Q: A tryptophan, the next-to-last residue of the target, lies on a strand at the binding site. The target is a YXWGXW repeat-containing protein from Acidobacteriaceae, or possibly one domain of it, and the binder is an 81-residue helical miniprotein.

Target: MKKKWILTLAAAALLSTSAAFAQMVVRVAPPPPVVERRPIAPGPRYIWVDGYHRWVGQRYVWVPGRWTLPPRPGVMWVPGHWDARPGGWVWIPGHWR

Starting binder: SEEEAEELKSKIRIVIAVAQILRAAFGDREDIEFLDEIIELLREARNEPDLRNAEDSFTEIKKYLEAYIEYLEEEEEAEEQ

How should I read the results?

A: Every structure and change in binding here is a computer prediction, not an observation. Each design makes swaps in the baseline, the best binder so far, and is compared with it.

Q: What comes of Phe26→Tyr in helix 1 with Tyr68→Ser in helix 3?

A: The predicted effect is negative. Phe26 lies against the target's Lys3 and Leu7, and Tyr68 against its Pro71. The variant cannot be placed reliably, so neither swap can be singled out.

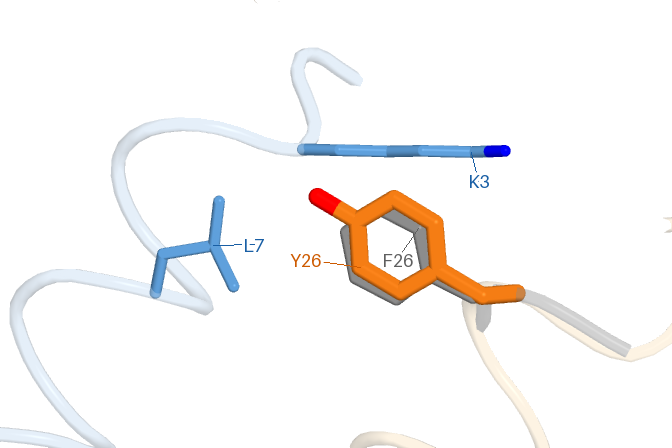
Phe26→Tyr laid onto the baseline pose near target Lys3 and Leu7, with the old side chain gray, the new one orange and target residues blue. Each close-up shows one of several predicted models, with close polar atoms joined by dashes; the text goes by what most predictions agree on, which may be fewer bonds.

Q: And Lys11→Tyr, in helix 1?

A: It is predicted to be damaging. Lys11 rests on target Thr17. A stiff ring may fit there less easily than a flexible chain, but the variant's position is uncertain.

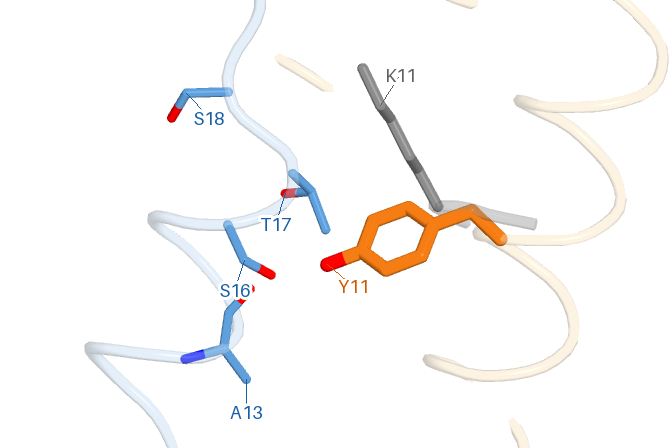
Lys11→Tyr overlaid on the baseline pose, beside target Ala13, Ser16, Thr17 and Ser18.

Q: Val15→Asn, a turn further along?

A: The predicted effect is negative. Val15 meets the target's Leu14 and Thr17. No dependable pose emerges for asparagine, whose polar amide probably suits that greasy contact poorly.

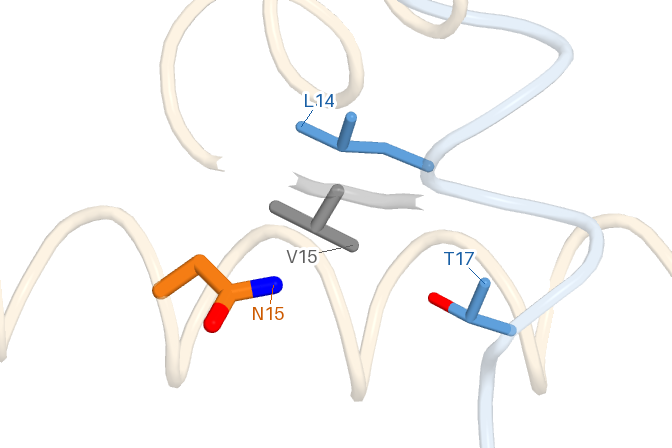
Val15→Asn overlaid on the baseline pose, near target Leu14 and Thr17.

Q: What about Tyr64→Leu, in helix 3?

A: This swap is predicted to be damaging. Tyr64 nestles against target Thr68, Trp77 and Trp96. Leucine has less reach and no polar tip, though without a trustworthy pose that explanation is tentative.

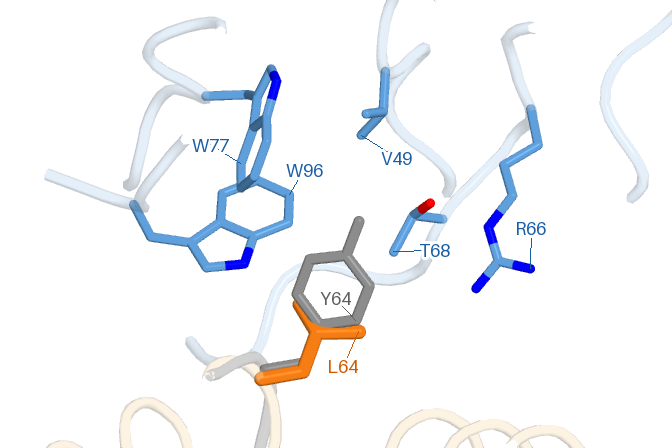
Tyr64→Leu overlaid on the baseline pose, among target Val49, Arg66, Thr68, Trp77 and Trp96.

Q: And Tyr64→Lys?

A: The predicted effect is strongly positive, making this the baseline. Lys64 hydrogen-bonds to the target's Thr68 and Leu69 backbone while lying against Pro71 and Trp96. Binder Glu37 also bonds to Thr68 and that backbone, although binder Asp56 loses its salt bridge to target Arg54. The site seems to favor a long chain ending in a hydrogen-bond donor.

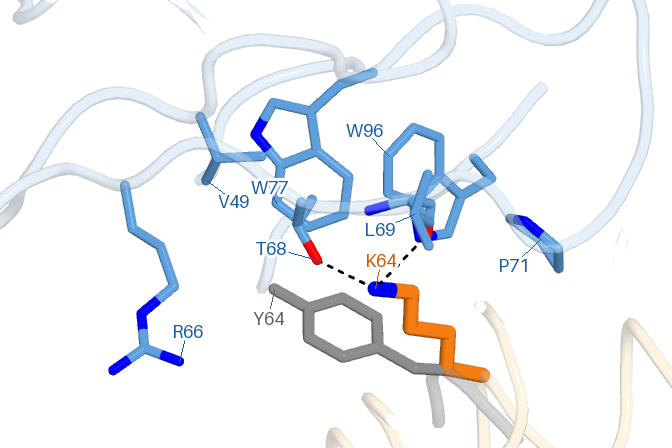
Tyr64→Lys with target Val49, Arg66, Thr68, Leu69, Pro71, Trp77 and Trp96.

Q: How do Ile32→Val and Phe34→Val fare together in helix 2?

A: The pair is predicted to be advantageous and joins the baseline. Position 32 has no lasting target contact either way. Phe34 covers target Leu69, Pro70 and Pro71, whereas Val34 touches only Leu69. Elsewhere, binder Glu60 reaches target Trp77, and Lys64 leaves Trp96. Less bulk may let the binder settle differently, but neither swap can take the credit alone.

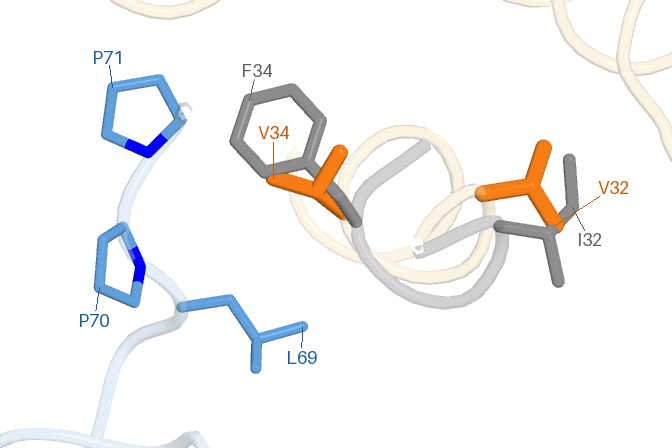
Phe34→Val and Ile32→Val, shown with target Leu69, Pro70 and Pro71.

Q: Glu55→Lys with Glu79→Ala, both in helix 3?

A: They are predicted to be tolerated, with no real gain, so the baseline stays. Either residue at 55 leans on target Phe21, suggesting that the carbon chain matters more than the charge. Position 79 makes no steady contact before or after.

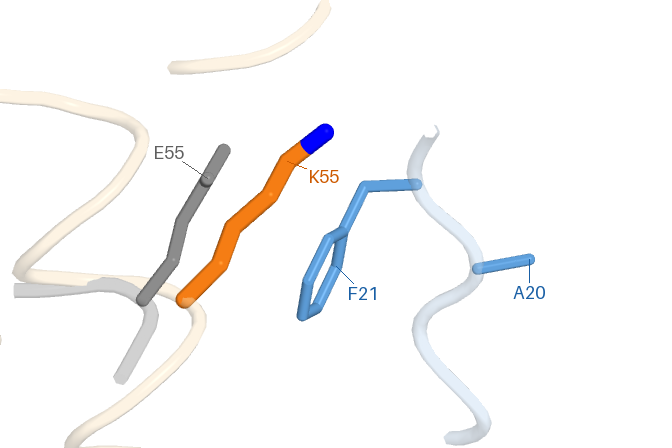
Glu55→Lys beside target Ala20 and Phe21.

Q: What of Lys62→Gln with Leu72→Phe, on the same helix?

A: Their predicted effect is negative. Lys62 hydrogen-bonds to target Thr17; Gln62 does too, and also bonds to Ser18 and the Leu14 backbone. Position 72 stays against target Leu7. Binder Val18 and Glu33 lose touch with target Leu14 and Leu69, respectively, but other contacts form, so the cause is unclear.

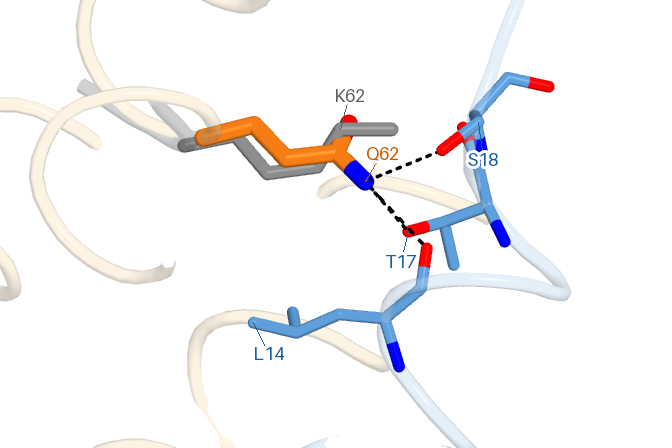
Lys62→Gln with target Leu14, Thr17 and Ser18.

Q: Does Ala67→Phe, in helix 3, change anything?

A: The predicted effect is neutral, and it is not kept. Alanine touches target Pro71, while the ring extends to Arg72, Val75 and Trp96 as well. There appears to be room here, but filling it brings no clear benefit.

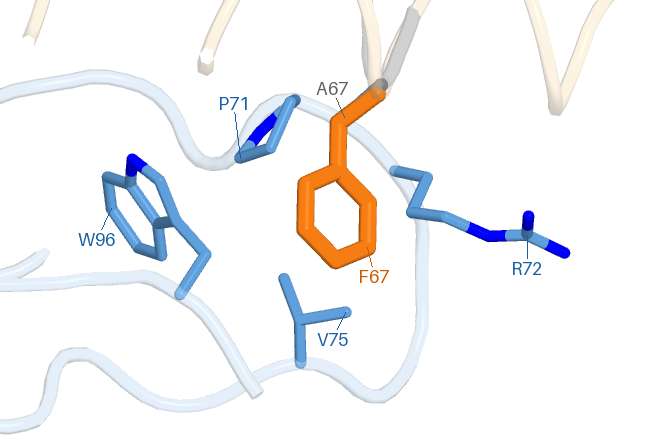
Ala67→Phe among target Pro71, Arg72, Val75 and Trp96.

Q: And Glu77→Tyr, near that helix's end?

A: It is predicted to be tolerated, leaving the baseline unchanged. Glu77's salt bridge to target Lys4 disappears, and tyrosine finds no stable partner. That bridge probably contributes little.

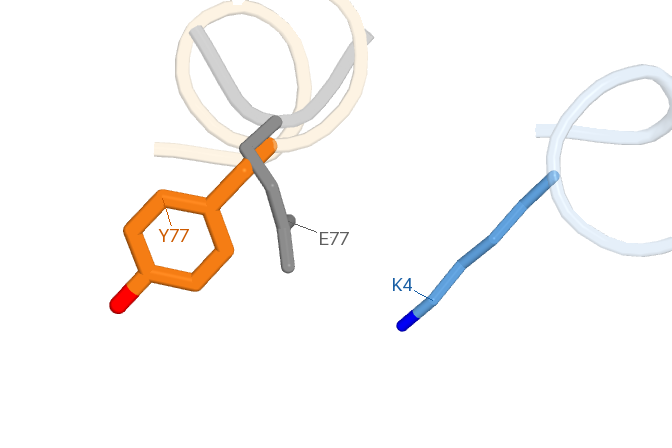
Glu77→Tyr near target Lys4.

Q: What about Leu41→Glu in helix 2 with Arg52→Leu in helix 3?

A: Together they are predicted to be damaging. Leu41 only grazes target Arg66, and Glu41 forms a salt bridge with it. Leu52 retains Arg52's contact with target Met24 but cannot keep its hydrogen bond to the Ala22 backbone. That loss, or poorer packing within the binder, might outweigh the bridge.

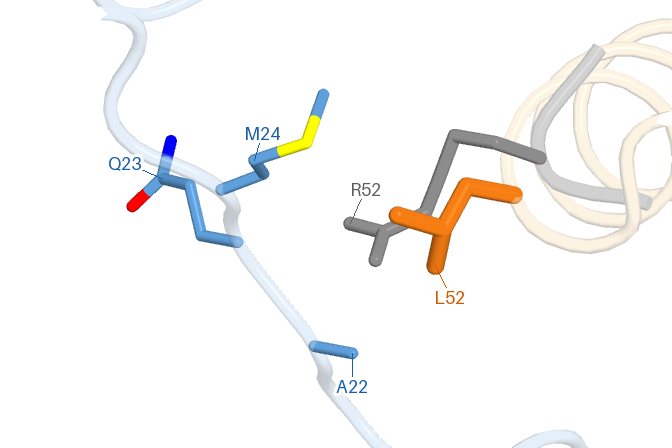
Arg52→Leu beside target Ala22, Gln23 and Met24.

Q: Back at position 64, what does Lys64→Val do?

A: Its predicted effect is strongly negative, and no reliable pose results. Short, nonpolar valine cannot supply lysine's hydrogen bonds to target Thr68 and Leu69. As with leucine, missing reach and polarity are the likely explanation.

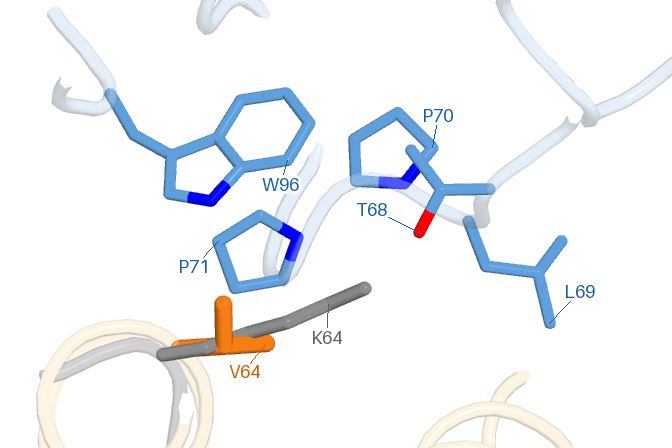
Lys64→Val overlaid on the baseline pose, near target Thr68, Leu69, Pro70, Pro71 and Trp96.

Q: Tyr71→Leu, further along helix 3?

A: This is predicted to be damaging. Tyrosine spans the target's Arg72 and Pro73, but leucine reaches only Arg72. Aromatic rings often sit well against proline, which may account for the difference.

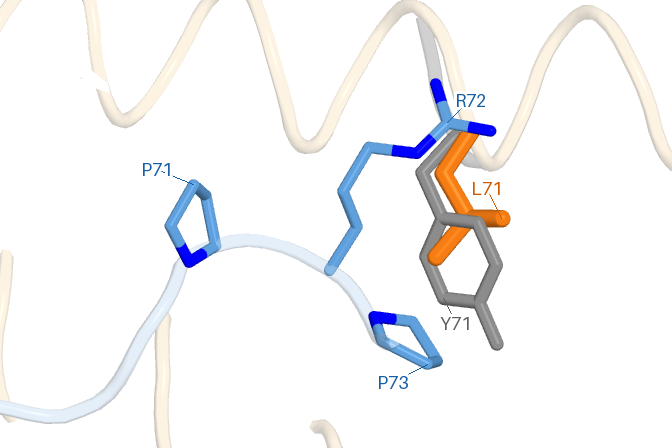
Tyr71→Leu with target Pro71, Arg72 and Pro73.

Q: How about Lys63→Gln, on the same helix?

A: It is predicted to be advantageous and becomes the baseline. Lys63 has no persistent contact by this point. Gln63 lies against target His95 and Trp96 and hydrogen-bonds to the Trp96 backbone; a neutral amide plausibly suits that strand. Binder Glu48 also gains a salt bridge to target Arg54, and binder Asp56 meets target Trp91.

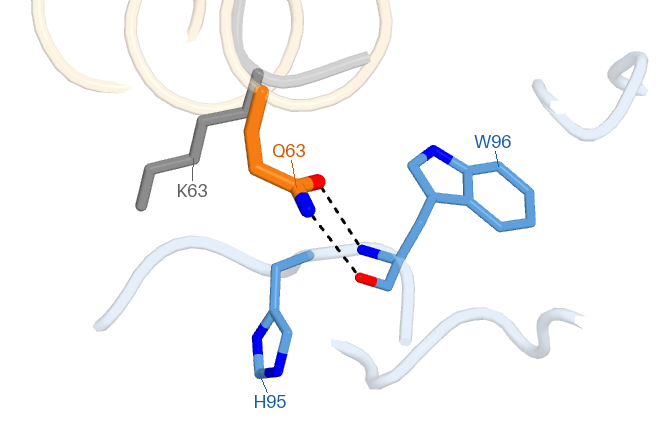
Lys63→Gln beside target His95 and Trp96.

Q: And Glu74→Ser, later in the helix?

A: The predicted effect is neutral, so the baseline stands. Glutamate forms a salt bridge with target Arg72, which serine merely brushes. This bridge also looks dispensable.

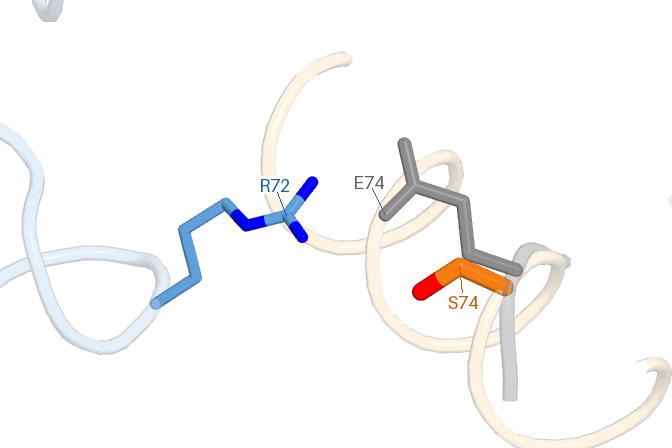
Glu74→Ser near target Arg72.

Q: What happens with Asp56→Leu and Tyr71→Asp, both in helix 3?

A: The combination is predicted to be damaging. Leu56 keeps aspartate's contacts with target Trp91 and Pro93 and adds Met24. Asp71 forms a salt bridge with target Arg72 but gives up Pro73, and binder Glu60 leaves target Trp77. Losing Pro73 echoes Tyr71→Leu, although either swap could be responsible.

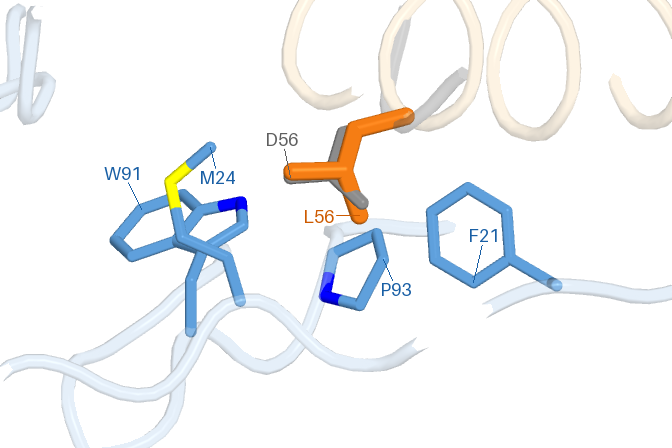
Asp56→Leu among target Phe21, Met24, Trp91 and Pro93.

Q: Which design comes out best overall?

A: The one carrying Ile32→Val, Phe34→Val, Lys63→Gln and Tyr64→Lys. Its predicted effect relative to the start is strongly positive, and its interface is modelled with confidence.

Final binder: SEEEAEELKSKIRIVIAVAQILRAAFGDREDVEVLDEIIELLREARNEPDLRNAEDSFTEIKQKLEAYIEYLEEEEEAEEQ

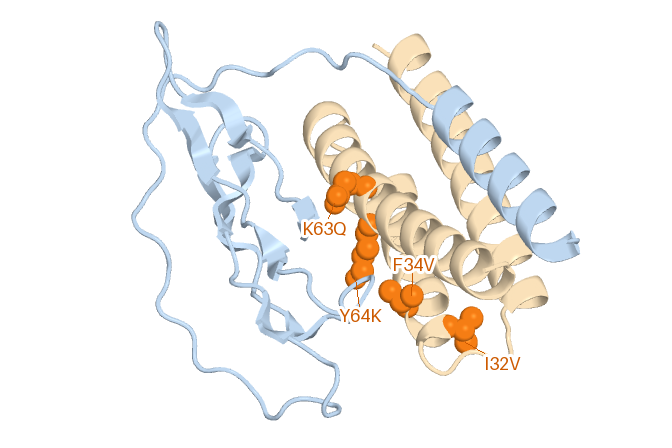
The final complex, with the target pale blue, the binder pale orange and side chains that differ from the start as orange spheres.

Q: So what does this target want from a binder?

A: The predictions favor a long hydrogen-bond donor, lysine, at binder position 64 for target Thr68 and Leu69, and glutamine at 63 for His95 and Trp96. They favor tyrosine at 71 across the target's Arg72 and Pro73, and valines at binder positions 32 and 34, judged only as a pair. Against the target's helix, they support keeping flexible Lys11 and nonpolar Val15.

They argue against leucine or valine at 64, tyrosine at 11, asparagine at 15 and removing the ring at 71. Extra bulk at 67 and the salt bridges from 74 and 77 make little predicted difference, so an added contact does not by itself make a better design.